# Mutational analysis of a minibinder against a nuclear transport factor 2 family protein

Target sequence: MTQPSSLAEAVRRYYRAYETKDREEIEALLTPDFRFSSPLDDRIDRATYFAKCWPNSERTRSFDIKRLWERDGEVFVHYELTPISGDSFQNAELLIGDSNRIREVFVFFGRGRGTVGDNATTGGPAAAIA

Starting binder sequence: EEEEEEEEEEEDIEEMVEILEEAMEEYNKYLAEELEEARRSPLGKDPERRREIERRYKRRMERNARLIRRIIRKIRRR

Modelled complex:
Amino acid sequence: MTQPSSLAEAVRRYYRAYETKDREEIEALLTPDFRFSSPLDDRIDRATYFAKCWPNSERTRSFDIKRLWERDGEVFVHYELTPISGDSFQNAELLIGDSNRIREVFVFFGRGRGTVGDNATTGGPAAAIA
Amino acid sequence: EEEEEEEEEEEDIEEMVEILEEAMEEYNKYLAEELEEARRSPLGKDPERRREIERRYKRRMERNARLIRRIIRKIRRR
Repeated sequence: MTQPSSLAEAVRRYYRAYETKDREEIEALLTPDFRFSSPLDDRIDRATYFAKCWPNSERTRSFDIKRLWERDGEVFVHYELTPISGDSFQNAELLIGDSNRIREVFVFFGRGRGTVGDNATTGGPAAAIA
Repeated sequence: EEEEEEEEEEEDIEEMVEILEEAMEEYNKYLAEELEEARRSPLGKDPERRREIERRYKRRMERNARLIRRIIRKIRRR
């Protein structure tokens, strides 16, 4: 029930929710009109995101946020994702806020991520888990 | 003190810009591979479908370039 005090806090909690598999937490962090984009998904809505992308949380061990920068209601994040199985990889993401909740996320794959794997058929922060 | 702080901020900004530029390069590489695969598919053999596929990829590339350029502009703004 604690509303984030900043967009940066909301964003850190967003990745934490994947680590803890806490769907109620992430639902509270996103706006009702939330949209998600990645190389695999193009502005999918909130319902589709939870059906297609959120299950990747079951394959996520941890996020190591290397860099987080916030300005004008937007956050840029560079992180390393360690899946439960397989190699770690890095992504860059832009998260657009609205009243300290996340309204839109864009995922950009990191270095060497041009190949489709098992997890590439599902979106989300972990969309590129191989 | 003020000059030192400004230099550290500029180094941090440049690193973030490099990360964003690399991400754009990787994204474009991914899309180019997806486009080539789509061209070889049965849908890519139909001229009308092929043009539709190519327009869709072009729009996605252009949108992401605008987003990254906007982020870089914000990062560099003082």

The site on this nuclear transport factor 2 family protein lay mostly on β-strands. Target residues W69, F76, H78, L94, F106 and F108 formed a largely hydrophobic surface, bordered by the charged D42, R67, R71, D72, E74 and R111 and by a loop carrying P39 and L40. The 78-residue binder laid two helices across it.

All structures and binding effects were model predictions, and experiments might show otherwise. Each trial mutated the best binder so far, called the baseline, and was compared with it. Mutations were carried forward only where stated.

## 1. R63Y

R63Y decreased predicted affinity. In the baseline, R63 on binder helix 2 formed a salt bridge with target D42 and rested against target F106. The variant could not be placed reliably, so its contacts were unknown, but losing the positive charge beside an aspartate was a plausible cause.

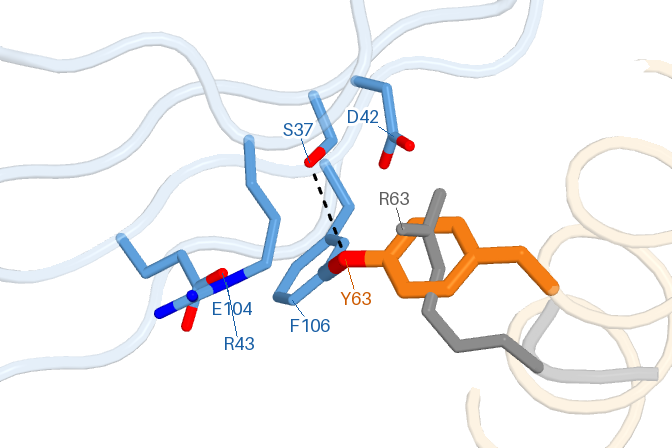
R63Y is shown with the old side chain in gray, the new one in orange and target residues, including D42 and F106, in blue. Throughout, dashed lines are the polar contacts of just the one model drawn; some don't hold up in repeat predictions, and the text doesn't count them.

## 2. D12R and I19N

Together, D12R and I19N caused a large decrease in predicted affinity. On binder helix 1, D12 had paired with target R67, and I19 had covered target F76 and H78. No dependable binding geometry emerged for the variant. Charge repulsion at position 12 and a polar amide against aromatic rings could each have contributed.

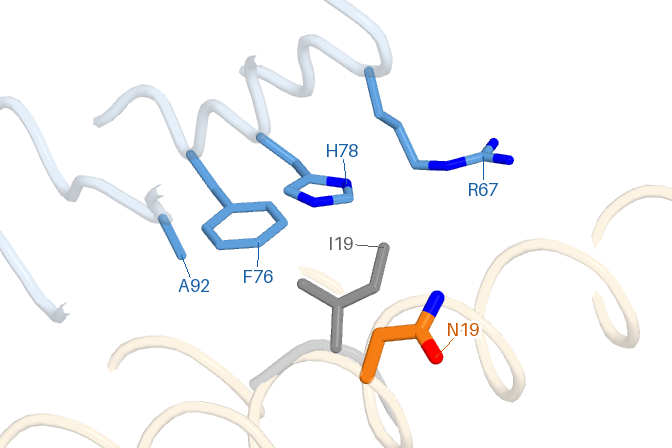
I19N is shown near target R67, F76, H78 and A92, with the variant overlaid on the baseline pose.

## 3. E26H and R60T

Predicted affinity was essentially unchanged by E26H with R60T. Binder E26 had leaned on target R111, while binder R60 had hydrogen-bonded to the backbone of target P39. The histidine only grazed target F109, G110 and R111, and the threonine scarcely reached target S38. New packing of binder L31 and E34 against target P39 and V116, respectively, may have compensated.

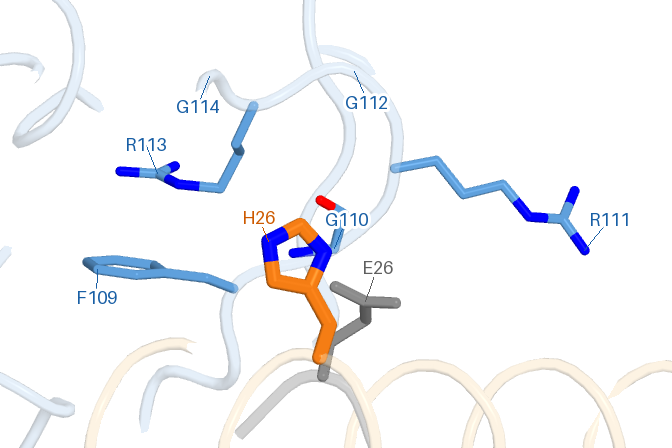
E26H is shown beside target residues F109 through G114.

## 4. E33Q

E33Q left predicted affinity about the same. Neither glutamate nor glutamine at this helix 1 position made lasting contact with the target, which probably explained why the charge was dispensable.

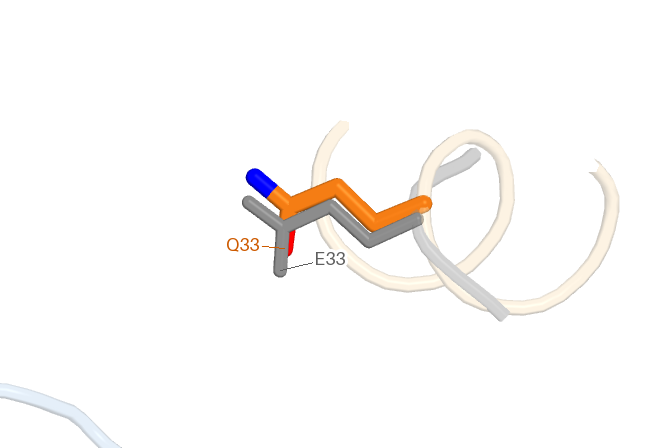
E33Q is shown with the old binder overlaid on the new pose and no target residue close enough to draw.

## 5. E33D and R60F

Combining E33D with R60F decreased predicted affinity. Binder E33 had lacked a steady partner, whereas binder R60 had bonded to the backbone of target P39. The variant's placement was uncertain. Since threonine had been tolerated at position 60 in trial 3, the bulky ring was a likelier cause than the missing hydrogen bond, although E33D could not be excluded.

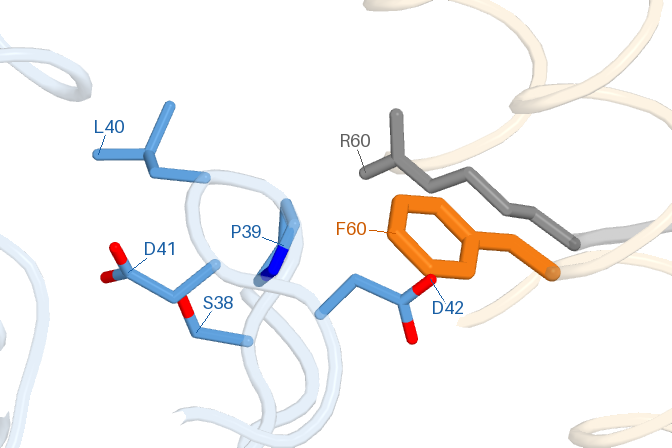
R60F is shown beside target residues S38 through D42.

## 6. Y30F and E33N

With Y30F and E33N, predicted affinity held steady. The phenylalanine on helix 1 kept the tyrosine's contacts with target P39, L40 and F109, while exchanging target G114 and V116 for A120. Binder position 33 remained unengaged. The result suggested that the ring mattered more than its hydroxyl.

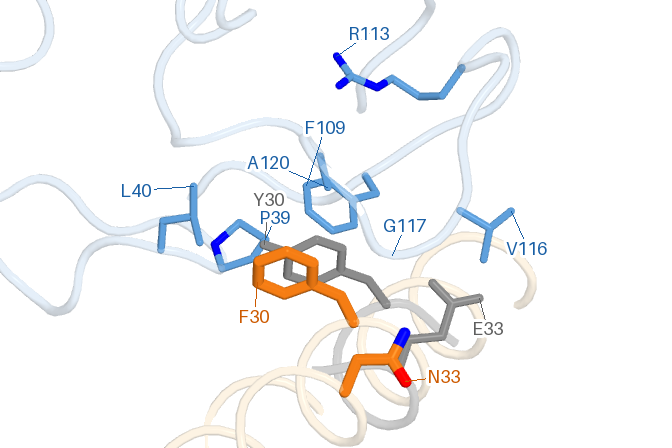
Y30F and E33N are shown with target residues including P39, L40, F109 and A120.

## 7. I19G and Y30R

Predicted affinity decreased with I19G and Y30R. Glycine gave up the isoleucine's packing against target F76 and H78 and only brushed target R111. Of the tyrosine's partners, arginine retained only target V116. Both mutations removed hydrophobic contact from helix 1, so either could have been responsible.

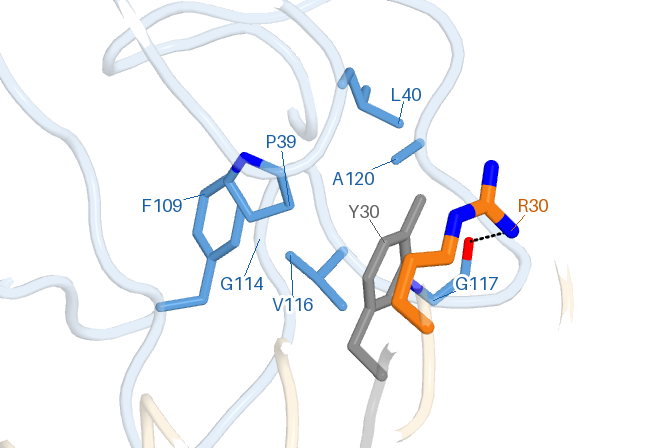
Y30R is shown with target residues including P39, L40, F109 and V116.

## 8. E15D and R77K

The pair E15D and R77K made no appreciable difference to predicted affinity. The shorter acid on helix 1 preserved the salt bridge to target R67. At the end of helix 2, lysine lost the arginine's salt bridge to target D72 but also eased its close approach to the positive target R71. These effects may have cancelled.

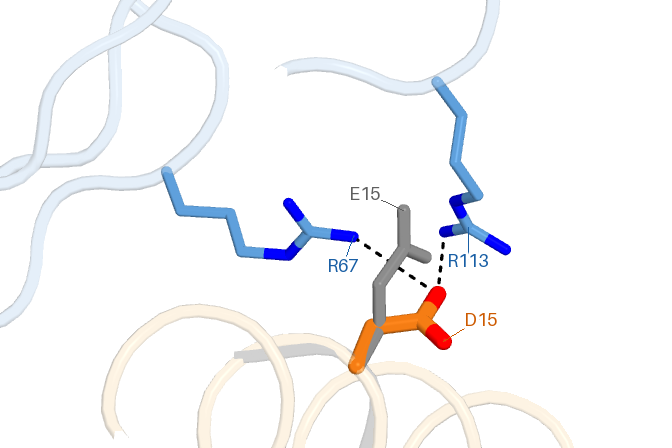
E15D is shown with target R67 and R113, with the old binder overlaid on the new pose.

## 9. I19F

I19F increased predicted affinity and entered the baseline. Where isoleucine had touched target F76 and H78, phenylalanine lay against target H78, Q90, N91, A92 and G110. The larger, flat side chain apparently filled this part of the sheet better. Binder M16, L67 and I71 also gained contacts with target H78, F108 and F76, respectively, although binder K74 lost a backbone hydrogen bond to target R71.

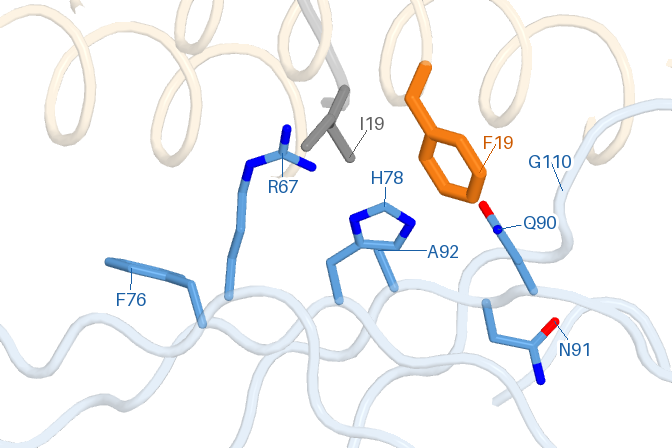
I19F is shown with target residues including F76, H78, Q90, A92 and G110.

## 10. L67G

A large decrease in predicted affinity followed L67G. The leucine on helix 2 had sat against target F106 and F108, and without it the binder had no reliable pose. Glycine probably left those rings uncovered, and its flexibility may also have weakened the helix.

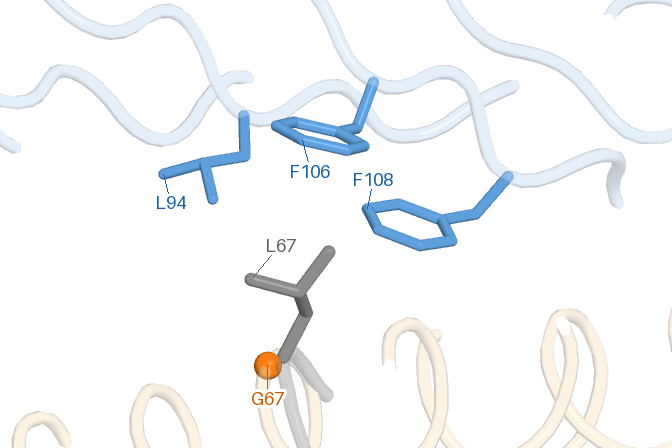
L67G is shown near target L94, F106 and F108, with the variant overlaid on the baseline pose.

## 11. I75M

Predicted affinity decreased with I75M. Isoleucine, near the end of helix 2, had contacted target W69, while methionine reached both W69 and F76 of the target. The contacts therefore did not explain the result, although ordering a more flexible side chain may have carried a cost.

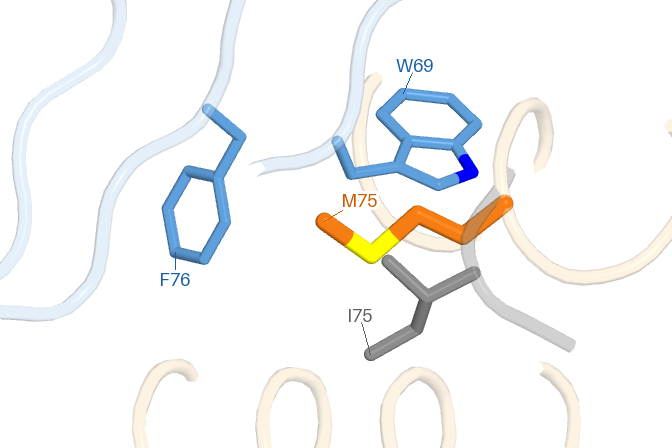
I75M is shown with target W69 and F76.

## 12. K74E

The charge reversal K74E increased predicted affinity and was carried forward. The lysine on helix 2 had formed salt bridges with target D72 and target E74, whereas the new glutamate only skimmed target R71. An acid may have suited that nearby arginine, but the contacts did not explain why giving up the salt bridges helped.

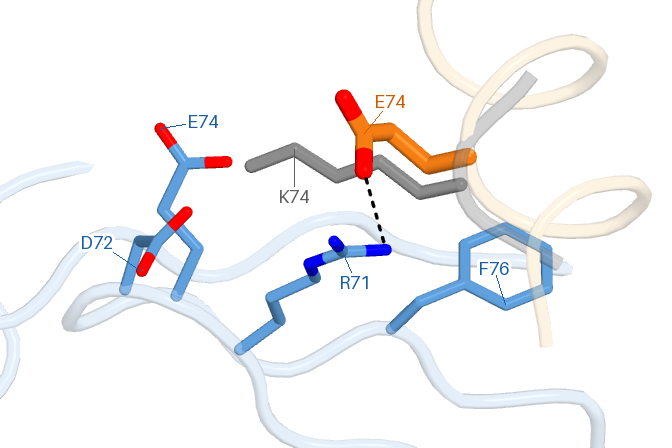
Binder mutation K74E is shown with target R71, D72, E74 and F76.

## 13. Y30W and R78N

Introducing Y30W and R78N decreased predicted affinity. Tryptophan kept the tyrosine's contacts with target P39 and L40 and traded target T115 for F109, V116 and A120. At the binder's C-terminus, asparagine replaced a like-charge approach to target R71 with a hydrogen bond. Both changes looked favorable, leaving the decrease unexplained and attributable to neither alone.

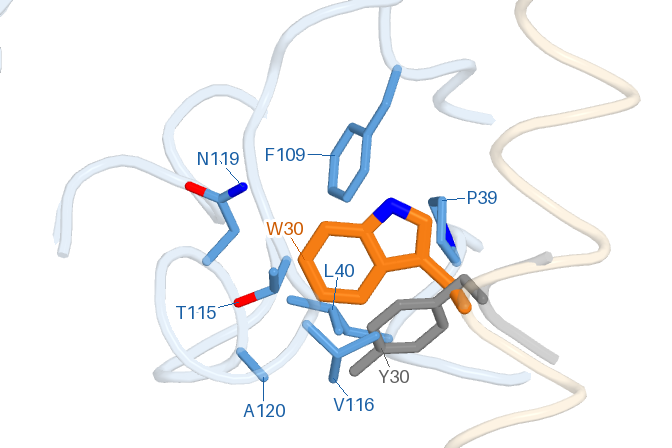
Y30W is shown with target residues including P39, L40, F109 and V116.

## 14. E26I and E34Q

Predicted affinity increased with E26I and E34Q, and both helix 1 mutations joined the baseline. Binder E26 had packed only against target R111, while isoleucine also covered target F109 and G110. Binder position 34, previously without a steady partner, gained a hydrogen bond to the backbone of target P39. Added nonpolar packing and an amide able to donate a hydrogen bond were both plausible causes, but they were not tested separately.

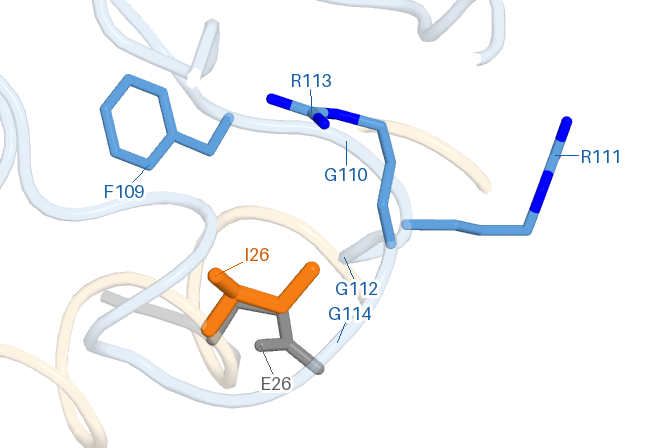
E26I is shown beside target residues F109 through G114.

## 15. N64R and I75F

N64R and I75F together increased predicted affinity and were retained. On helix 2, the asparagine had hardly reached target F108, whereas the longer arginine lay against that ring and hydrogen-bonded to the backbone of target V107. Phenylalanine contacted target W69 and F76, as isoleucine had in this baseline, possibly with a better aromatic fit. Binder D12, F19 and L20 also gained packing. Neither mutation could be credited alone.

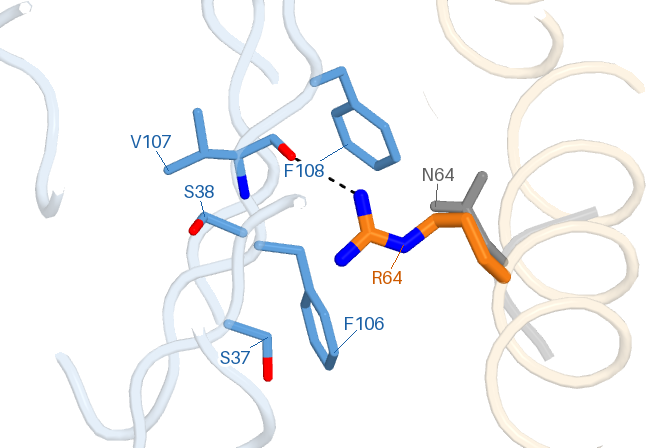
N64R is shown with target S37, S38, F106, V107 and F108.

## 16. D12N and L67Q

D12N with L67Q decreased predicted affinity. Asparagine lost the aspartate's salt bridge to target R67 and its contact with target W69. Glutamine kept the leucine's contacts with target F106 and F108 and added target L94, but placed a polar group on a hydrophobic patch. Binder L20 and A23 lost contact with target F108, while binder Y27 gained it. The missing charge, the misplaced polarity or both may have been responsible.

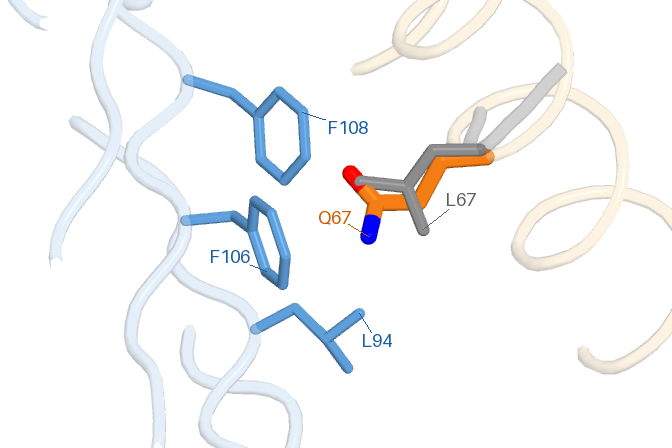
L67Q is shown with target L94, F106 and F108.

## Final design and target preferences

The best design came from trial 15 and carried I19F, E26I, E34Q, N64R, K74E and I75F. Its interface was modelled with confidence, and its predicted affinity was far higher than that of the starting binder.

Final binder sequence: EEEEEEEEEEEDIEEMVEFLEEAMEIYNKYLAEQLEEARRSPLGKDPERRREIERRYKRRMERRARLIRRIIREFRRR

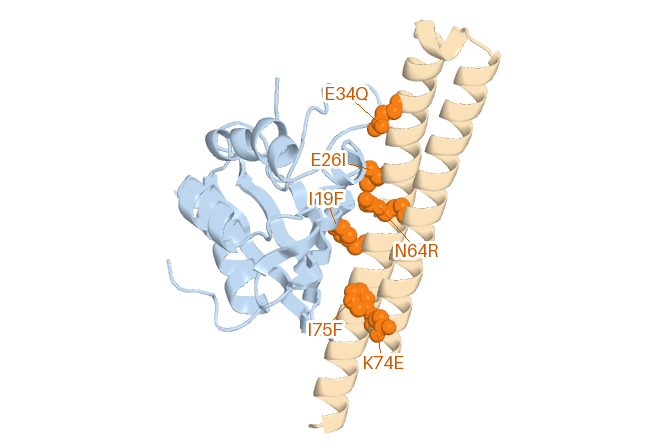
The final complex is shown with the target in pale blue, the binder in pale orange and the mutated side chains as orange spheres.

The predictions favored broad hydrophobic coverage of the target's sheet. The clearest evidence supported phenylalanine at binder position 19, against target H78 and A92, and leucine at 67, against target F106 and F108. Tyrosine or phenylalanine at 30 suited the target's P39 and L40 loop. Isoleucine at 26 with glutamine at 34, and arginine at 64 with phenylalanine at 75, were favored as pairs, each combining packing with a hydrogen bond to the target backbone.

Around this core, the predictions favored keeping acids at binder positions 12 and 15 near target R67 and arginine at 63 near target D42, and preferred glutamate to lysine at binder position 74. They disfavored glycine at 67, tyrosine at 63 and methionine at 75. On the weaker evidence of paired mutations, they also argued against glycine or asparagine at 19, arginine or tryptophan at 30, phenylalanine at 60, glutamine at 67 and loss of the acid at 12.